Interviewer: The target is ferrous iron transport protein A from Dubosiella newyorkensis: MPLSFCKVDVVYPIEKITGKDSMRTHLRNLGIVEGESIVIKNAIQKNLIVEIKGIRIALDATLAQRIMVGKEIQ

The starting nanobody, numbered sequentially along its chain, is: QLQLVESGGGLVQAGGSLRLSCTASGSTDDMGWFRQGPGKEREFVAYIDVASGSTYYADSVKGRFTISRDNAKNTLYLQMNSLKSEDTAVYYCAANESGRLVNPVWGKGTRVTVSS

Predicted structure:
């Protein structure tokens, strides 16, 4: 499921990072990799504020659309 | 505000095909299909980024289902081929209004029943 359809304040596992190698490398440098958990905290204009390992990161739409998550973690 | 209307659901035999439609009343940035089977949680089926045309599918439907969009009609399609009994569900259209992320609008759903 794309991150942009996820619920706010719900924990999701990252299943797949799509796109080209440079974009995957950029997301990895932000700590966004397959197998990690991600939570959407807010949306401000065209950015998502996400939380990974307790650290908040702003993602623009181009980066956010690369992130596919699995079923929510209860 | 943004409204989504699904159509095309029905009863079909296993191995058959159906095409679902979803018409949006306004501009959208991304659109997708979800489904909810009996006694199950709603699950992701397919996604399309309206601007780029990039698509993504759940593993359970990859190779059998195709998402597409008619930009002129603001209409999303789901072509479902090689249908199986586990595809029985209410299928929901979802979209993010242009300029927004998260908080998608949902349609009322269209029922698909696959008989064995």

Designer: All structures and outcomes here are computed predictions, so real binding may differ.

Interviewer: What do the binder mutations D49→N and N96→L do?

Designer: D49 only grazes target Q65, while N96 hydrogen-bonds to the backbone of target S4. Predicted affinity rises, and this variant becomes the reference. N49 hydrogen-bonds to Q65, and L96 rests against target F5. The binder's hydrogen bond from D30 to S4 gives way to one from its L101 backbone, and binder K62 no longer sits near the like-charged target K16. Both the new amide and the nonpolar cover for F5 may help.

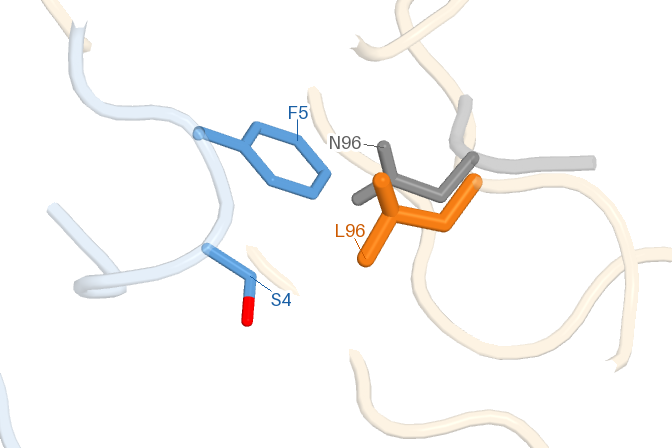
Binder mutation N96→L, with the old side chain gray, the new one orange, and target S4 and F5 blue. Only one of the repeated predictions is pictured each time, with dashes for its possible hydrogen bonds; the text follows the consensus of the predictions, so the two can differ.

Interviewer: How about A94→Y?

Designer: A94 lies against target F5. With tyrosine, the variant scores far below the reference, and the model cannot place the binder with confidence. There may be no room for a large ring so close to F5.

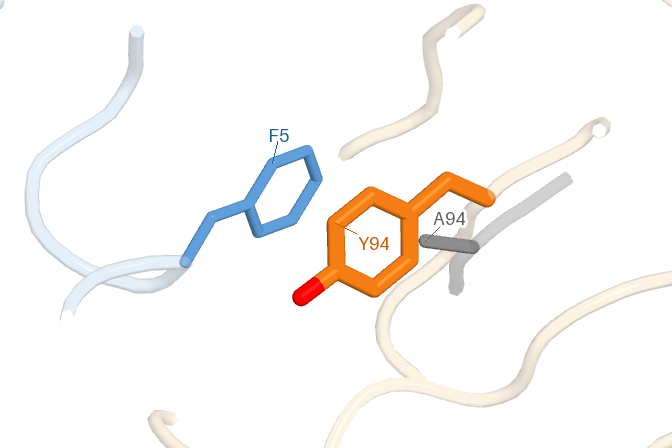
Binder mutation A94→Y beside target F5.

Interviewer: And A94→F together with V102→F?

Designer: A94 meets target F5, and V102 meets target I40, A43 and L48. Predicted affinity falls sharply. No reliable arrangement of the complex emerges, so crowding is only an inference, and either ring could be responsible.

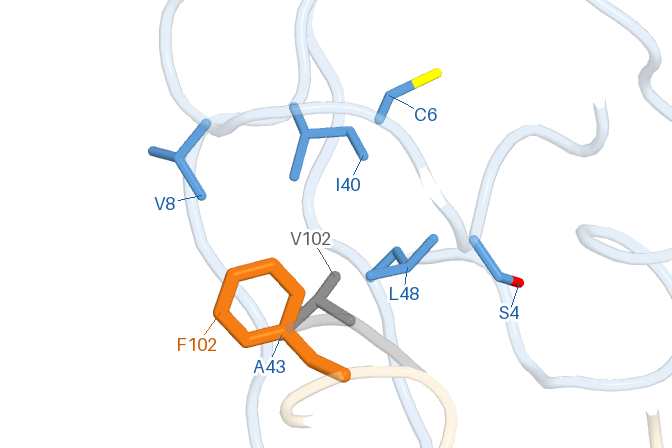
Binder mutation V102→F among target V8, I40, A43 and L48.

Interviewer: What happens with N103→H?

Designer: N103 just brushes target S4 and V8. The variant scores about level with the reference and is not kept. Histidine makes the same faint contacts, suggesting that this position contributes little.

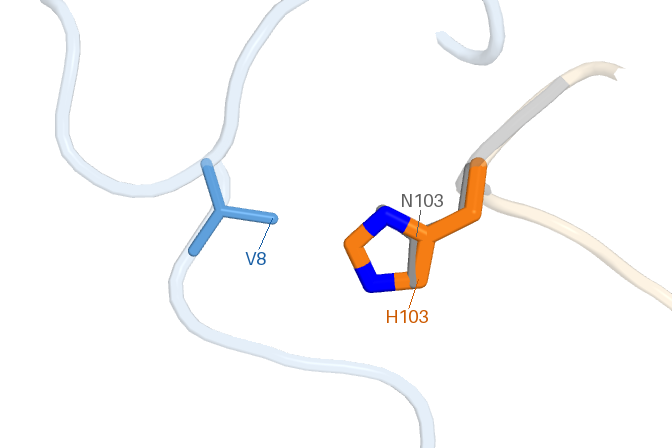
Binder mutation N103→H near target V8.

Interviewer: What about Y56→M with L101→V?

Designer: Y56 hydrogen-bonds to target E15 and lies against K16 and M68. L101 touches target K46, N47, L48 and A61, and its backbone bonds to S4. The modelled interaction gets weaker. Methionine keeps the packing but loses the E15 bond, while the shorter valine no longer reaches N47 or A61. Either loss could matter.

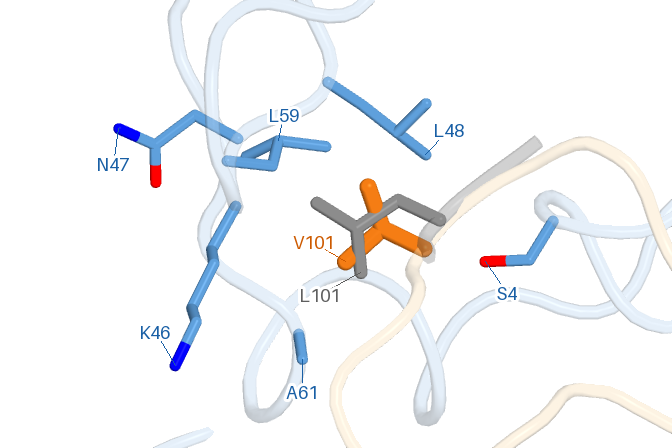
Binder mutation L101→V with target K46, N47, L48 and A61.

Interviewer: And if Y56→L is paired with L96→M?

Designer: Y56 spans target E15, K16 and M68, and L96 covers target F5. This pair is predicted to weaken binding. L56 retains only M68, and M96 lies against target S4 instead of F5. Binder Y47 also leaves M68, and binder L101 loses its backbone bond to S4. Thinner contact at both patches is a plausible cause.

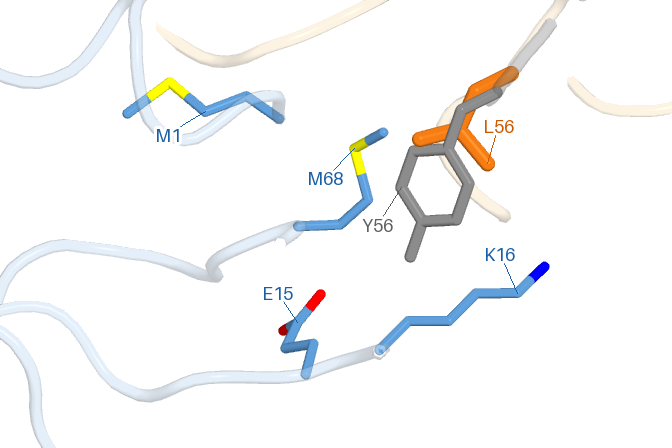
Binder mutation Y56→L with target E15, K16 and M68.

Interviewer: How do Y47→F and L101→W fare?

Designer: Y47 touches target P2 and M68, while L101 sits along target K46 to L48 and A61. The variant scores below the reference. F47 exchanges M68 for target F5. W101 reaches target A64 but gives up N47 and the backbone bond to S4. Binder D30 gains a bond to S4, and binder V102 meets target V8. With gains and losses mixed, the contacts give no clear explanation.

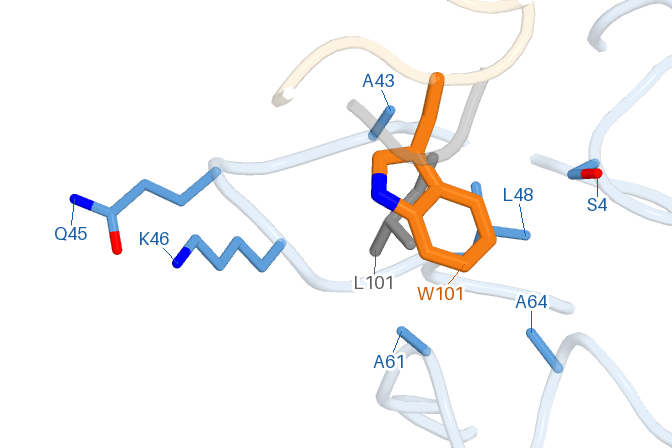
Binder mutation L101→W with target S4, K46, L48, A61 and A64.

Interviewer: What does Y47→F do alongside Y56→K?

Designer: Both tyrosines touch target M68, with Y47 also on P2, and Y56 on E15 and K16. Predicted affinity falls. F47 again trades M68 for target F5, and K56 touches target T18 and M68 without pairing with E15. Binder F44 gains M68, and the bond to target S4 passes from binder L101 to D30. Lysine may be poorly suited to a spot beside the positive K16.

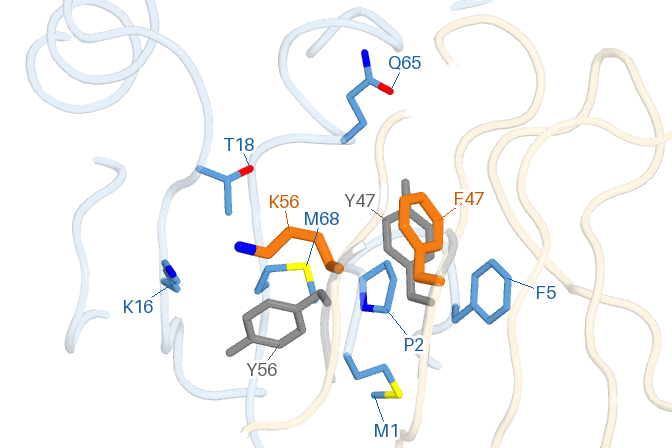
Binder mutations Y56→K and Y47→F with target P2, F5, K16, T18 and M68.

Interviewer: What comes of S52→D with V102→I?

Designer: S52 has no lasting contact with the target, and V102 touches target I40, A43 and L48. The modelled interaction gets stronger, so both mutations join the reference. D52 forms a salt bridge with target R66, while I102 holds I40 and A43 but not L48. The charge pair is the more obvious explanation, though neither mutation appears alone.

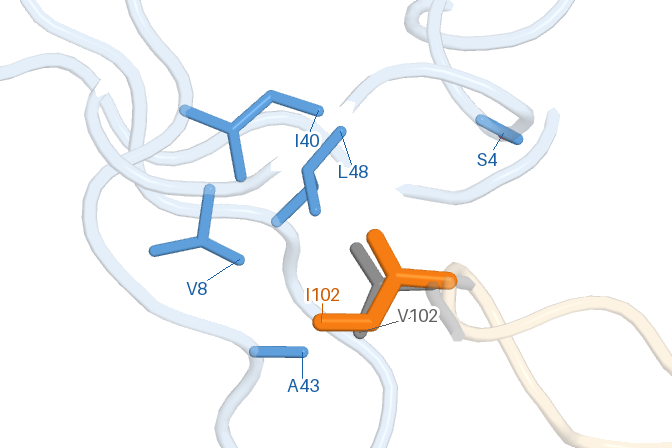
Binder mutation V102→I with target I40, A43 and L48.

Interviewer: How about G32→I and Y56→V?

Designer: G32 scarcely reaches target F5, and Y56 still engages target E15, K16 and M68. By the model, this variant is less likely to bind. I32 settles against target P2 and F5, but binder F34 loses F5, and V56 keeps only M68. Isoleucine may simply displace an existing contact, while valine lacks tyrosine's reach and hydroxyl.

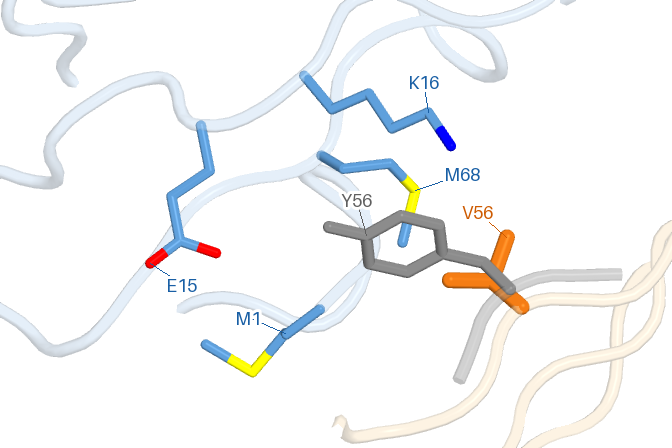
Binder mutation Y56→V with target E15, K16 and M68.

Interviewer: And D52→K combined with L96→D?

Designer: D52 pairs with target R66, and L96 leans on target F5. Predicted affinity falls steeply. K52 finds no steady partner, and D96 hardly meets target S4 or F5. Binder F44, L101 and I102 also lose their links to target P2, S4 and I40, respectively. Reversing the charge near R66 and putting a carboxylate beside a nonpolar ring could both be costly.

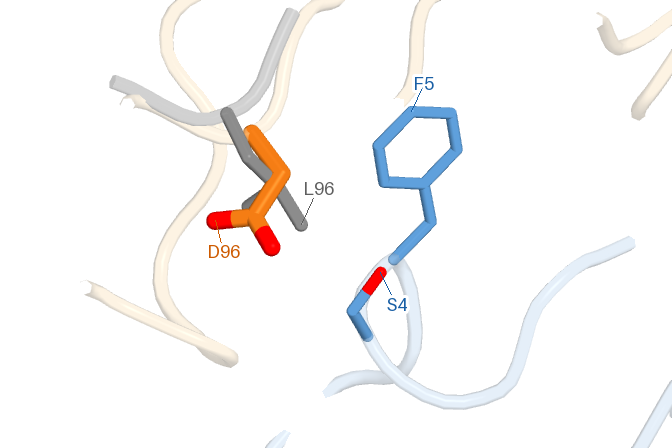
Binder mutation L96→D with target S4 and F5.

Interviewer: What about A94→F with I102→Y?

Designer: A94 adjoins target F5, and I102 rests on target I40 and A43. The variant scores far below the reference, with no trustworthy placement of the binder. That fits tight space around position 94, although the tyrosine could also interfere.

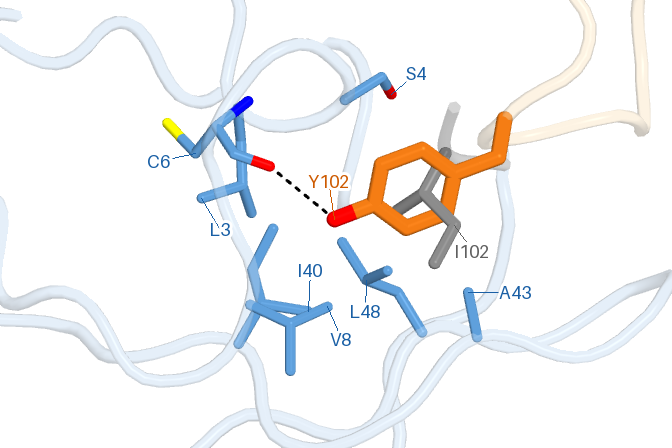
Binder mutation I102→Y among target V8, I40, A43 and L48.

Interviewer: What does L96→R do by itself?

Designer: The leucine contacts target F5, and replacing it with arginine is predicted to weaken binding. R96 only skims target S4 and F5, and the backbone bond from binder L101 to S4 disappears. This single mutation suggests that a nonpolar side chain suits the ring's surroundings better than a long, charged one.

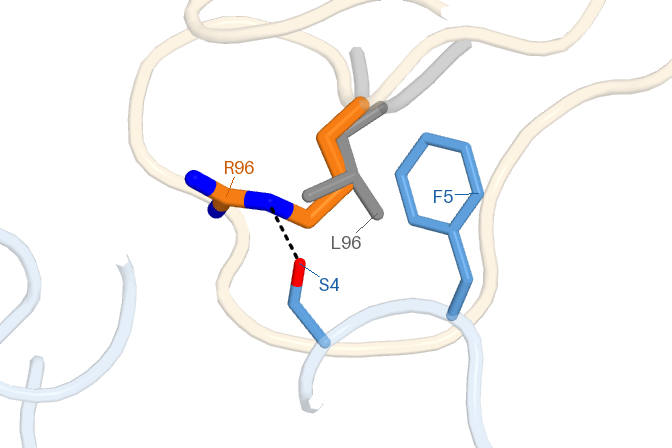
Binder mutation L96→R with target S4 and F5.

Interviewer: How do G32→D and A94→M turn out?

Designer: Both original residues face target F5, G32 loosely and A94 closely. The model makes this variant much less likely to bind and gives no dependable view of its contacts. Every larger residue tried at 94 comes with that result, so even flexible methionine may be too big, though the added charge could contribute.

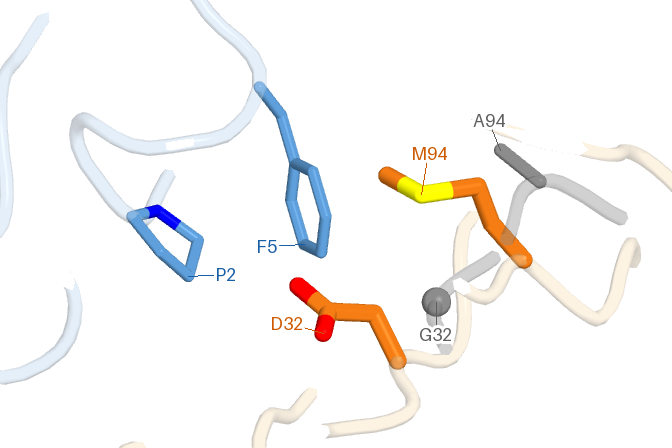
Binder mutations A94→M and G32→D with target P2 and F5.

Interviewer: What happens with D30→E?

Designer: In the reference, D30 lies against target F5. Predicted affinity rises substantially, making this the new reference. E30 keeps F5, hydrogen-bonds to target S4 and reaches target Q65, although binder L101 loses its backbone bond to S4. The charge is unchanged, so the extra methylene probably helps by letting the carboxylate reach S4 while the side chain stays against the ring.

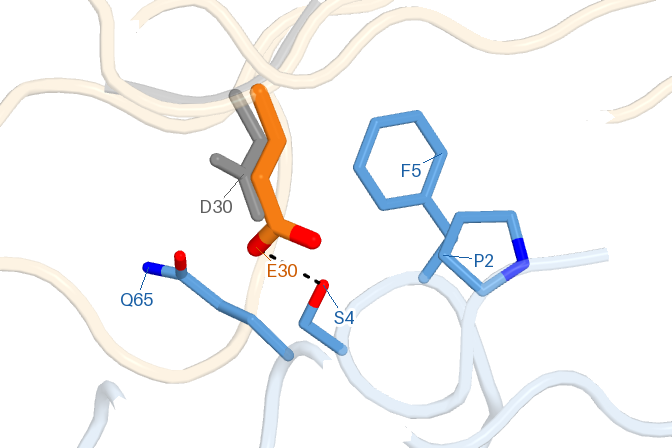
Binder mutation D30→E with target S4, F5 and Q65.

Interviewer: And L96→Y with L101→R?

Designer: L96 now touches target S4 and F5, and L101 touches target A43, K46, N47, L48 and A61. The modelled interaction gets much weaker. Y96 keeps its neighbors and bonds to the S4 backbone. R101 hydrogen-bonds to target S4 and Q45, but retains only K46 of leucine's partners. Binder Y47 gains F5, while binder E30, F34 and I102 lose target F5, M1 and I40, respectively. The added hydrogen bonds apparently cannot repay the lost packing.

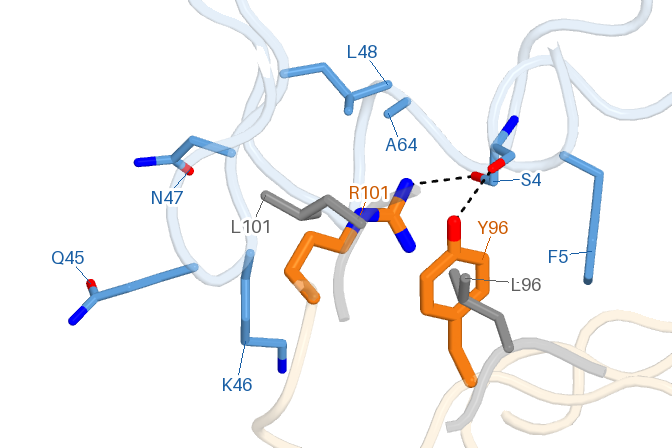
Binder mutations L101→R and L96→Y with target S4, F5, Q45, K46 and L48.

Interviewer: What about Y47→V with L101→M?

Designer: Y47 touches target P2 and M68, and L101 occupies the patch around target L48. Predicted affinity is essentially unchanged, and the reference stays. Both replacements keep the same packing partners, and M101 adds a backbone bond to target S4. These positions seem to accept some other nonpolar residues, unless opposing effects cancel.

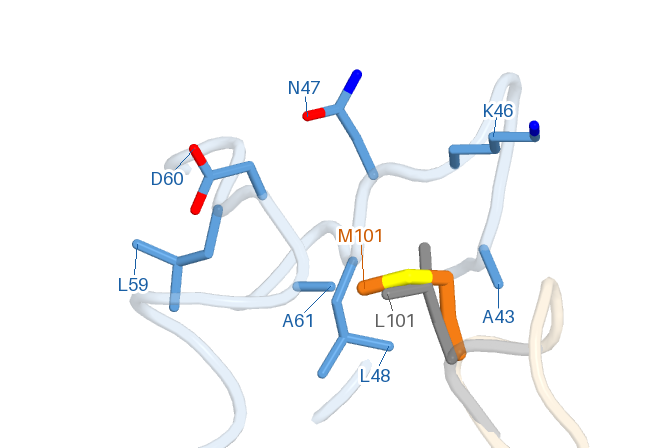
Binder mutation L101→M with target A43, K46, N47, L48 and A61.

Interviewer: Which design is best overall?

Designer: The one carrying D30→E, D49→N, S52→D, N96→L and V102→I. It scores far above the start and has a confidently predicted interface: QLQLVESGGGLVQAGGSLRLSCTASGSTDEMGWFRQGPGKEREFVAYINVADGSTYYADSVKGRFTISRDNAKNTLYLQMNSLKSEDTAVYYCAALESGRLINPVWGKGTRVTVSS

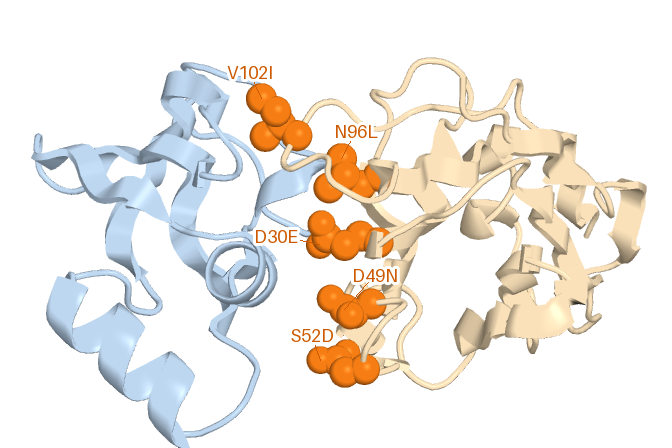
The final complex, with the target pale blue, the binder pale orange and the mutated side chains as orange spheres.

Interviewer: So what does this target want from a binder?

Designer: The predictions favor a snug, largely nonpolar enclosure for target F5, formed by binder F34, A94, L96 and P104, with F44 and Y47 covering nearby target P2. Position 94 is best kept small, and leucine suits 96. Among polar contacts, glutamate at 30, reaching target S4 and Q65, has the clearest support. An amide at 49 for target Q65 and an acid at 52 for target R66 also look useful, though each arrives with another mutation.

The model also favors tyrosine at 56, for target E15, K16 and M68, leucine or methionine at 101, for the patch around target L48, and a branched aliphatic residue at 102, for target I40 and A43. Those preferences likewise rest on paired mutations. It disfavors bulk at 94, charge at 96, and trading close packing for extra hydrogen bonds.